# Fitting a nanobody to a bacterial Roadblock/LC7 protein

How can an antibody loop cover greasy side chains while accommodating the charged groups beside them? The target, a bacterial Roadblock/LC7 domain-containing protein, poses this problem at a site where nonpolar helix and strand residues meet loops bearing acids and bases.

Target sequence: MSSADKMAVLSQIDGFMGAACFTPTGEVLALYGGEKIDLKSIGVLANNVLLNAQKASLEMGAGRGQMVHVEGERSEILVRCLNEGTDPLKSQPGKAHVHLVLVLAKDSSIGMAKLRIGSVIADLADSFRV

Starting nanobody (VHH): QVQLVESGGGLVQPGGSLRLSCAASGFTFSLYTMGWFRQDPGKEREFVAALISSSGSTAYADSVKGRFTISRDNAKNTLYLQMNNPKPEDTAVYYCARRNPLTKGLGPEDYDYWGQGTQVTVSS

Co-folded model of the target and the binder:
């Protein structure tokens, strides 16, 4: 099952616009949907937001930052990390470290989106172990 | 802060050439589709050219095809419009713009950041 096939379940979310999977450094691993948006550009930006939030979460004492939800005026954006390594901010050889970006229309069902992004990123881990 | 600053406008004779520049700052320049628009007094902004970030492809208004060339230099964070063989009807204020990533349209409503504009006057 390809990375795109695993991501396809995200299209079942009402308001789905696109999804992108990235390395923590911003390299594109997979794209799904996003025919009407600059999905790569949005994904790189969302990835950077997550990285900054993860650093802040550790500084606040909240532990590993796992997900950010941007409630935009025009869009809902979710970006989630799966990091099997022991360093919360660095990749470990042989372990998955991927970020999954989900772009949704305004006023989409965020609860369903959080459930789907969590299951999908877990499925993607097998595809991206380094 | 996103900033776009046009330069290189001025007076040019028909059949000559002029190159406009747009210095970009405050964002990762290479990630964005960029465009040139122009505006005559009392009219709406008109699409001139776009450089598509994802493919590197270009789009042009029919009125400028074959005469104008859009390009970018990512190392300098600069967008260019090379205007060859300008005509009097090309006289306008030219604007550099950055497209909103939530669209793939090329109309002025699809761009969310704009420069202040540079005047180009093609003499008769």
């Amino acid at each position: 099952m390809s990375s795109a096939d695993k991501m396809a379940v995200l299209s079942q979310i009402d308001g789905f616009m696109g999804a992108a999977c990235f390395t923590p450094t911003g390299e594109v691993l997979a794209l799904y949907g996003g025919e009407k948006i600059d999905l790569k550009s949005i994904g790189v930006l969302a990835n950077n937001v997550l990285l900054n939030a993860q650093k802040a979460s550790l500084e606040m004492g909240a532990g590993r930052g796992q997900m950010v939800h941007v409630e935009g005026e025009r869009s809902e954006i979710l970006v989630r990390c799966l990091n099997e390594g022991t360093d919360p901010l660095k990749s470990q050889p042989g372990k998955a470290h991927v970020h999954l970006v989900l772009v949704l229309a305004k006023d989409s069902s965020i609860g369903m989106a959080k459930l789907r992004i969590g299951s999908v990123i877990a499925d993607l881990a097998d595809s991206f172990r380094v | 802060q996103v900033q776009l600053v046009e330069s290189g406008g001025g007076l040019v004779q028909p059949g000559g050439s002029l190159r406009l520049s747009c210095a970009a700052s405050g964002f990762t320049f290479s990630l964005y589709t960029m465009g040139w628009f122009r505006q005559d007094p009392g009219k709406e902004r008109e699409f001139v050219a776009a450089l598509i970030s994802s493919s590197g492809s270009t789009a042009y208004a029919d009125s400028v095809k074959g005469r104008f060339t859009i390009s970018r230099d990512n190392a300098k964070n600069t967008l260019y419009l090379q205007m060859n063989n300008p005509k009097p009807e090309d006289t306008a204020v030219y604007y550099c713009a950055r497209r909103n990533p939530l669209t793939k349209g090329l109309g002025p409503e699809d761009y969310d950041y704009w420069g202040q504009g540079t005047q180009v006057t093609v003499s008769s």

Every structure and binding outcome here comes from computation, not experiment. Residues are numbered sequentially along each chain, without an antibody numbering scheme. Each mutant is built on and compared with the template, the best design so far, and its substitutions are kept only if it does better.

In the starting model, the binder's CDR1 loop rests Leu31 on a target helix. Its CDR3 loop supplies Arg99, which forms a salt bridge with target Asp38, along with packing from Pro101, Leu102 and Lys104.

## Y32S+N100W+L102F

Predicted affinity following Y32S+N100W+L102F turns out lower. Phe102 keeps leucine's contacts with target Ile42 and Ser75 and adds Met17, Ile37 and Val103, while Trp100 lies against target Arg74. However, Ser32 loses tyrosine's faint helix contact, and Lys104 leaves target Lys36. The added packing brings no net benefit, and the contacts do not single out a cause.

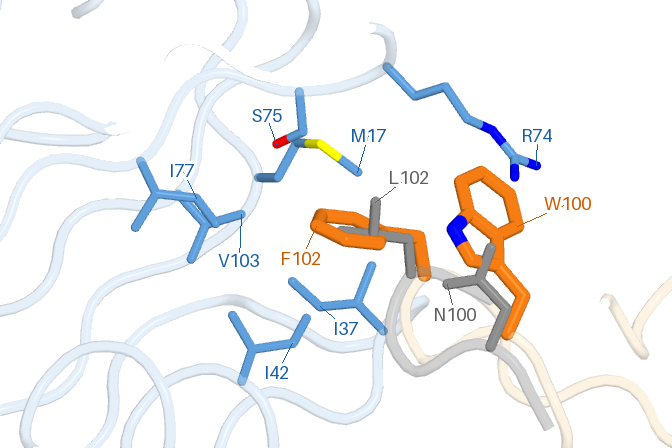
L102F and N100W near target Met17, Ile42 and Arg74, with old side chains gray, new ones orange and target residues blue. In every panel, a dashed line is a polar contact in that particular model; only those that persist from model to model count as bonds in the text.

## Y32G+S53T+L102M

As far as modelled binding goes, Y32G+S53T+L102M is roughly neutral. Gly32 gains a backbone hydrogen bond to target Ser41, Thr53 loses serine's glancing contact with target Asp38, and Met102 trades target Ser75 for Val103 while keeping Ile42. These shifts may offset one another, and the template stays.

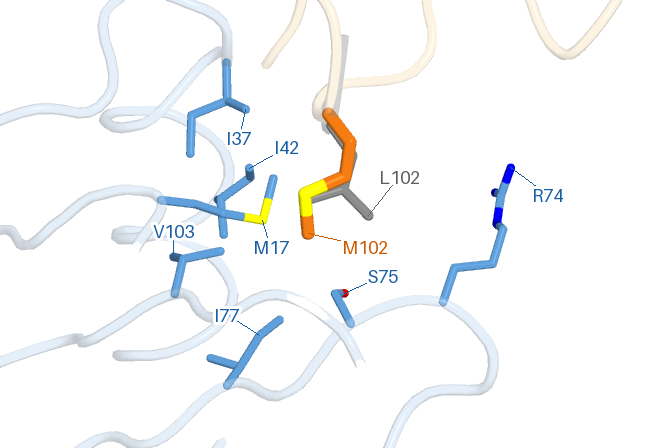
L102M among target Ile42, Ser75 and Val103.

## P101L+K104Q+G105E

Given P101L+K104Q+G105E, the binder is expected to bind far better. Leu101 preserves proline's backbone hydrogen bond with target Asp38 and extends its packing from Ile42 to Asp38 and Ser41. Gln104 gives up lysine's contact with target Glu35 but hydrogen-bonds to the backbones of Lys36 and Ile37. Glu105 finds no lasting partner.

Broader packing and better satisfied backbone groups plausibly both help, though no substitution is tested alone. This mutant becomes the template.

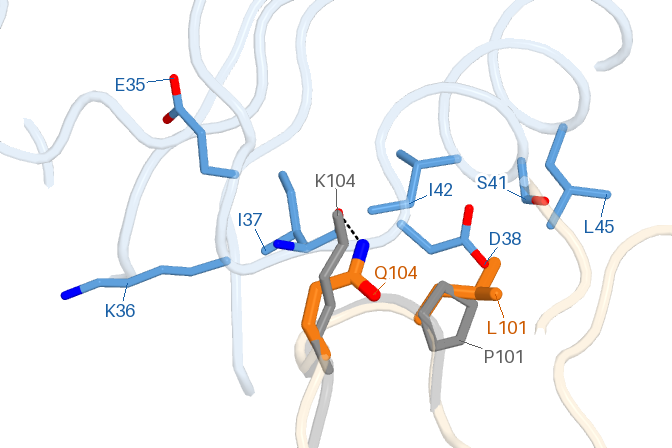
K104Q and P101L beside target Lys36, Ile37, Asp38 and Ile42.

## L31N+S53N+L101N

Introduced into the binder, L31N+S53N+L101N severely compromises predicted affinity. In the template, Leu31 covers target Ser41, Val44 and Leu45, Leu101 covers neighboring Ile42, and Ser53 hydrogen-bonds to target Asp38. The mutant cannot be placed reliably, so its contacts are unknown. Asparagine is near leucine in size, but its amide is probably costly to bury against this helix.

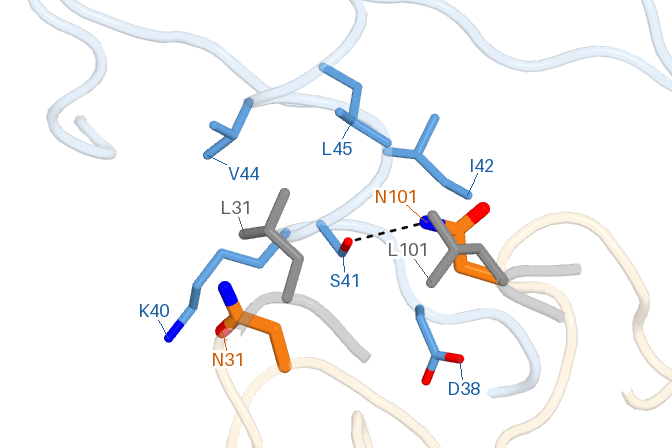
L101N and L31N facing target Ser41, Ile42, Val44 and Leu45.

## Y32R+L102I+Q104V

In the calculations, Y32R+L102I+Q104V appears to weaken binding greatly, leaving no credible complex. Previously, Tyr32 grazed target Leu45, Leu102 lay against target Arg74 and Ser75, and Gln104 bonded to the target backbone. Valine lacks glutamine's hydrogen-bonding amide, and both valine and isoleucine branch close to the backbone, which could distort CDR3.

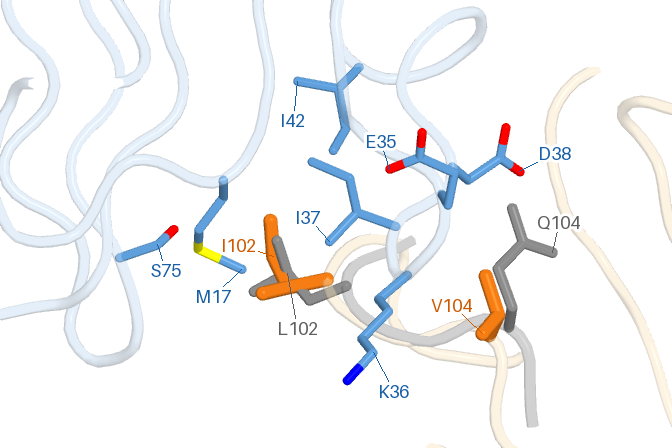
L102I and Q104V with target Lys36, Ile37, Ile42 and Ser75.

## S54A+N100T+Q104K

Computed affinity after S54A+N100T+Q104K comes out lower. Ala54 and Thr100 lose marginal contacts with target Asp38 and Arg74, respectively. Lys104 keeps the backbone pairing with target Lys36 and reaches Glu35, but lacks glutamine's hydrogen bond to Ile37. Any of these small polar losses might contribute.

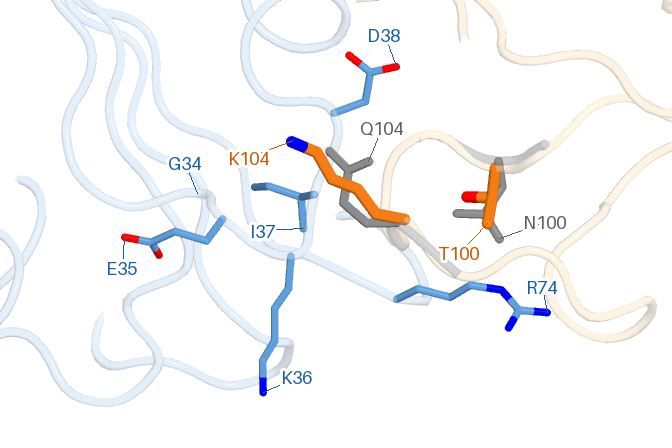
Q104K and N100T near target Glu35, Lys36, Ile37 and Arg74.

## S53F+S55D+Q104K

For predicted binding, S53F+S55D+Q104K is beneficial. Phe53 gives up serine's hydrogen bond to target Asp38 and only brushes Ser41, Asp55 makes no stable contact, and Lys104 again lacks the bond to target Ile37. Meanwhile, binder Arg99 recovers its salt bridge with Asp38, which the template had lost.

That ion pair may explain the gain. Since Q104K appears in both a weaker and a stronger prediction, it cannot decide the outcome alone. All three substitutions enter the template.

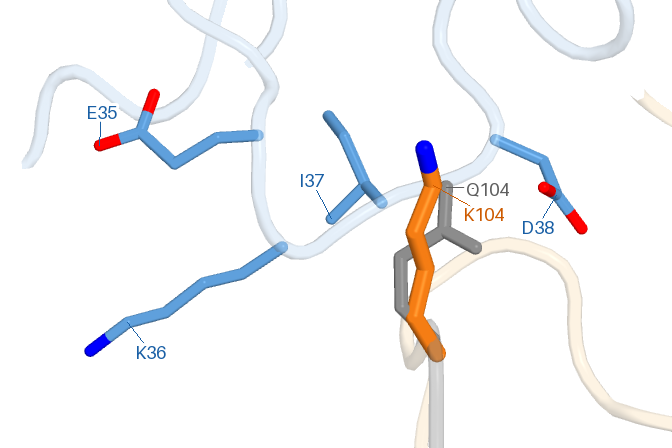
Q104K alongside target Glu35, Lys36, Ile37 and Asp38.

## Y32R+R99H+L102A

With Y32R+R99H+L102A, the binder is predicted to bind far worse. No dependable bound structure emerges. Histidine is shorter than arginine and mostly uncharged, making it a doubtful partner for target Asp38. Alanine removes most of the side chain that met target Arg74 and Ser75, and Arg32 adds charge where tyrosine skimmed target Leu45.

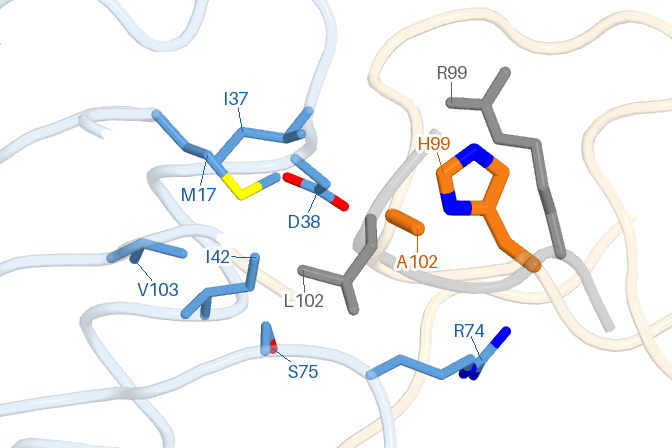
L102A and R99H with target Asp38, Arg74 and Ser75.

## R99H+L102S+T103G

Placed in the template, R99H+L102S+T103G gives a much poorer computed affinity and an uncertain binding position. The salt bridge to target Asp38 and the packing against Arg74 and Ser75 are again at risk. Binder Thr103 only skirted target Lys36 through Asp38, but glycine there could loosen the loop and raise the cost of ordering it.

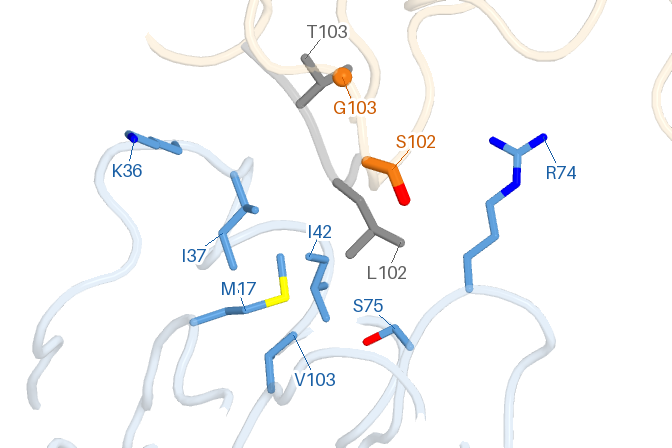
L102S and T103G, overlaid on the template's pose, near target Lys36, Ile37, Arg74 and Ser75.

## L31I+F53S+R99E

According to the model, L31I+F53S+R99E appears to impair binding severely. There is no reliable complex to inspect, but charge reversal is a likely cause: Glu99 would repel target Asp38, which arginine attracted. Ile31 also reshapes the side chain that covered target Val44 and Leu45, and Ser53 removes a ring that lightly met target Ser41.

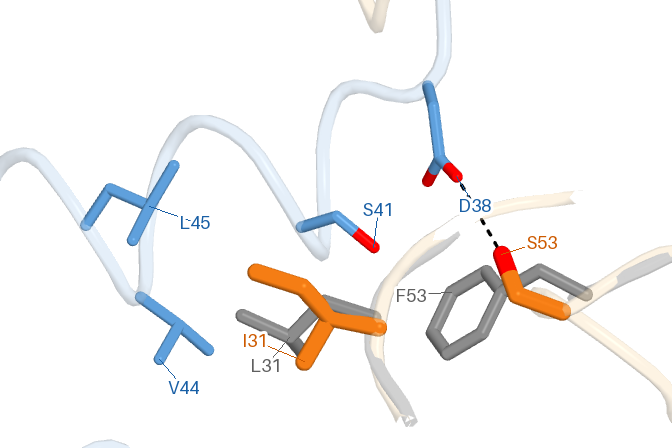
L31I and F53S beside target Asp38, Ser41, Val44 and Leu45.

## L31Y+F53L+L101F

Modelled affinity following L31Y+F53L+L101F turns out far lower, with no convincing placement. Binder Leu31 and Leu101 fitted against the target helix from Ser41 to Leu45, and rigid aromatic rings may be too bulky there. Phe53 had little contact to lose. Keeping these three positions broadly hydrophobic is apparently insufficient.

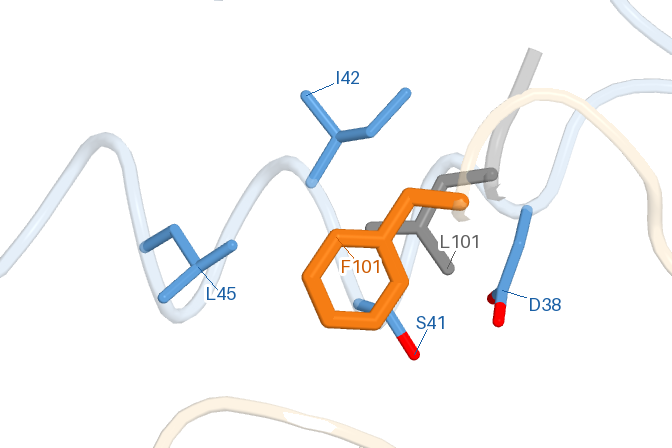
L101F facing target Asp38, Ser41, Ile42 and Leu45.

## R99V+L101D+T103I

As far as predicted binding goes, R99V+L101D+T103I is strongly detrimental. The bound arrangement is unresolved, but electrostatics suggests a reason. Val99 cannot form arginine's salt bridge to target Asp38, and Asp101 puts an acid where leucine touched that same carboxylate and Ile42. Ile103 replaces a threonine with only faint contacts.

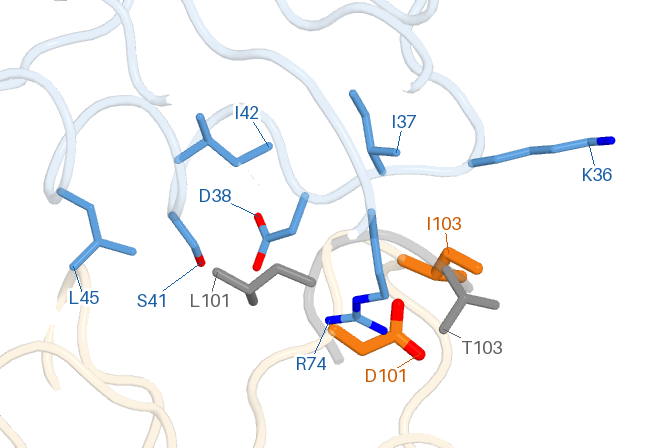
L101D and T103I near target Lys36, Asp38 and Ile42.

## L102W

If the binder is given L102W, it is expected to bind better. Leucine touched target Arg74 and Ser75; tryptophan keeps both and reaches target Met17, Ile42 and Val103. Its broad indole ring plausibly buries more nonpolar surface. Elsewhere, binder Phe53 settles against target Lys40, while Lys104 loses its backbone hydrogen bond with target Lys36.

Here the gain belongs to a single substitution, and Trp102 joins the template.

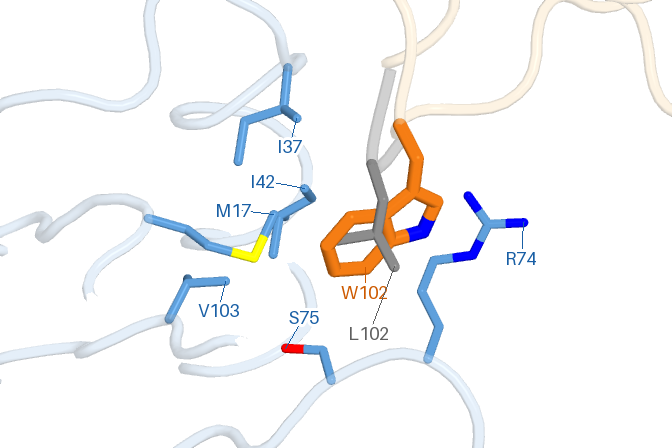
L102W among target Met17, Ile42, Arg74, Ser75 and Val103.

## F53Y+N100D+L101G

Introducing F53Y+N100D+L101G sharply reduces predicted affinity and leaves the complex ill defined. Glycine deletes the side chain that covered target Asp38, Ser41 and Ile42. Asp100 brings negative charge where asparagine grazed target Asp38 and Arg74, and Tyr53 adds a hydroxyl to the ring beside target Lys40. Lost packing is a reasonable but unproven explanation.

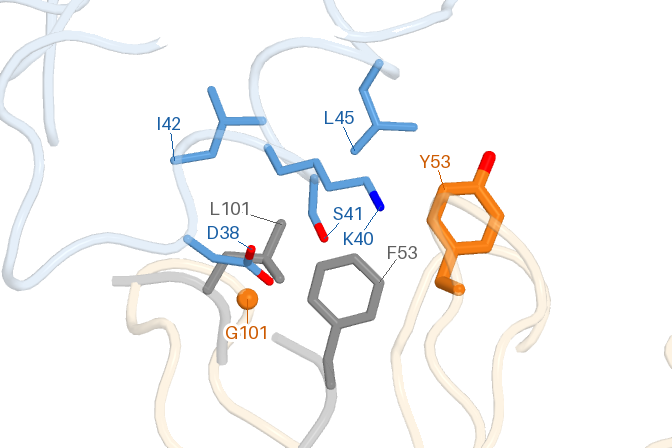
L101G and F53Y with target Asp38, Lys40, Ser41 and Ile42.

## L31R+N100S+W102Y

By the calculations, L31R+N100S+W102Y appears to compromise binding heavily, and no trustworthy contacts can be assigned. Arg31 puts a charge where leucine covered target Val44 and Leu45. Tyr102, smaller and more polar than tryptophan, may cover target Met17 and Val103 less well. Ser100 shortens a side chain that was scarcely engaged.

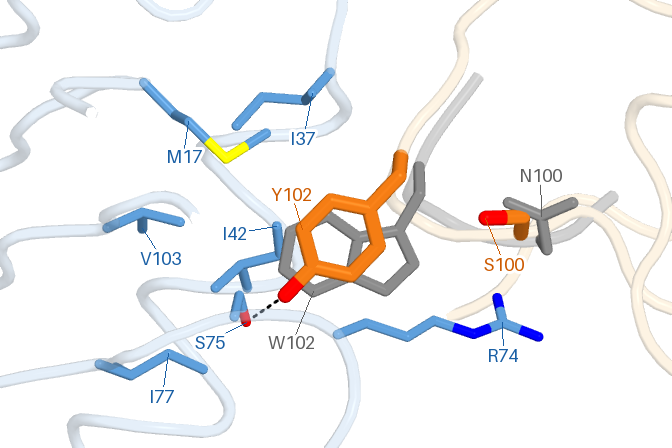
W102Y and N100S near target Met17, Ile42, Arg74 and Val103.

## N100D+L101W+W102D

Computed affinity with N100D+L101W+W102D proves far lower, and the binder finds no settled position. Asp102 replaces the ring covering target Met17, Ile42 and Val103 with a carboxylate that prefers water. Trp101 may crowd the space leucine filled, while Asp100 could repel nearby target Asp38.

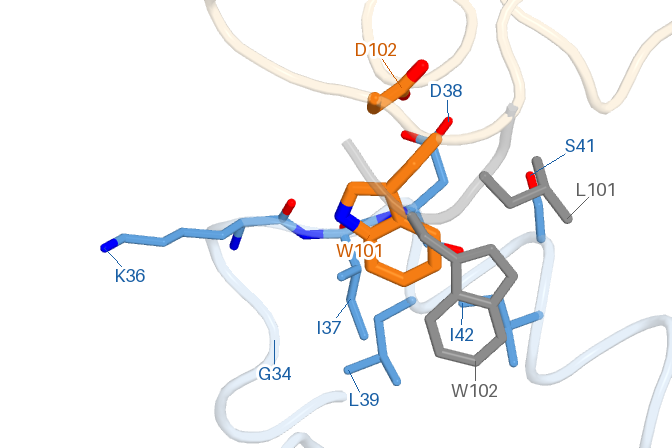
L101W and W102D, superimposed on the template's pose, beside target Ile37, Asp38, Ser41 and Ile42.

## L31N+Y32D+L101H

In terms of modelled binding, L31N+Y32D+L101H is highly detrimental. Leu31 covered target Val44 and Leu45, Tyr32 lightly touched the latter, and Leu101 covered target Ile42. All three become more polar. Although no reliable structure shows the consequences, they are probably poorly matched to the helix's greasy face.

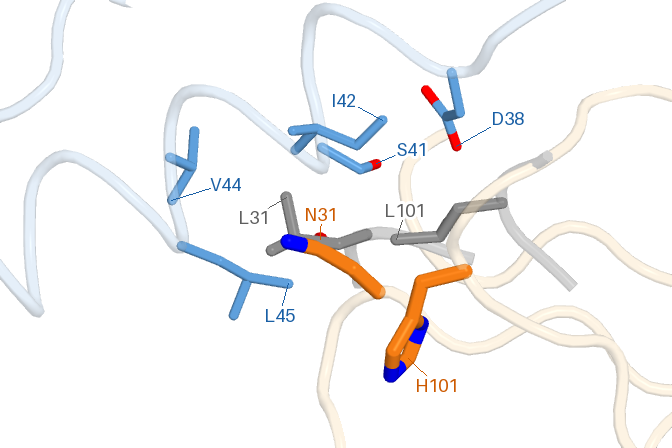
L101H and L31N facing target Ser41, Ile42, Val44 and Leu45.

## The resulting design

The best design is the template established by L102W. It carries S53F+S55D+P101L+L102W+G105E, with position 104 back at its original lysine. Its interface is modelled with confidence, and it is predicted to bind far better than the starting nanobody.

Final sequence: QVQLVESGGGLVQPGGSLRLSCAASGFTFSLYTMGWFRQDPGKEREFVAALIFSDGSTAYADSVKGRFTISRDNAKNTLYLQMNNPKPEDTAVYYCARRNLWTKELGPEDYDYWGQGTQVTVSS

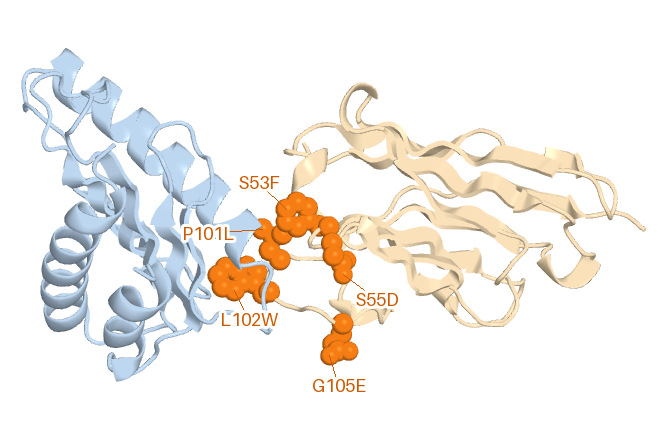
The whole final complex, with the target pale blue, the binder pale orange and side chains that differ from the start as orange spheres.

## What this target wants from a binder

The predictions favor leucines at binder positions 31 and 101. Leu31 covers target Val44 and Leu45, Leu101 covers target Ile42, and their backbones hydrogen-bond to target Ser41 and Asp38, respectively. Position 102 favors tryptophan, which spans target Met17, Ile42, Arg74, Ser75 and Val103. This is the only preference tested alone; phenylalanine and tyrosine there occurred in mutants that fared worse.

Around target Asp38, the models favor positive charge, with binder Arg99 and Lys104 both forming salt bridges to it in the final complex. Glutamine is also accommodated at 104, where it bonds to the target backbone. Binder Phe53 adds packing against target Lys40, whereas Asp55 and Glu105 may simply be passengers.

The predictions argue against replacing Arg99, putting polar or aromatic residues at 31 or 101, removing the side chain at 101, or making 102 small or acidic. These cautions come from combined substitutions, so each remains an inference. Overall, the favored binder lays well-fitted nonpolar side chains over the helix and adjoining strands, with basic residues positioned to meet target Asp38.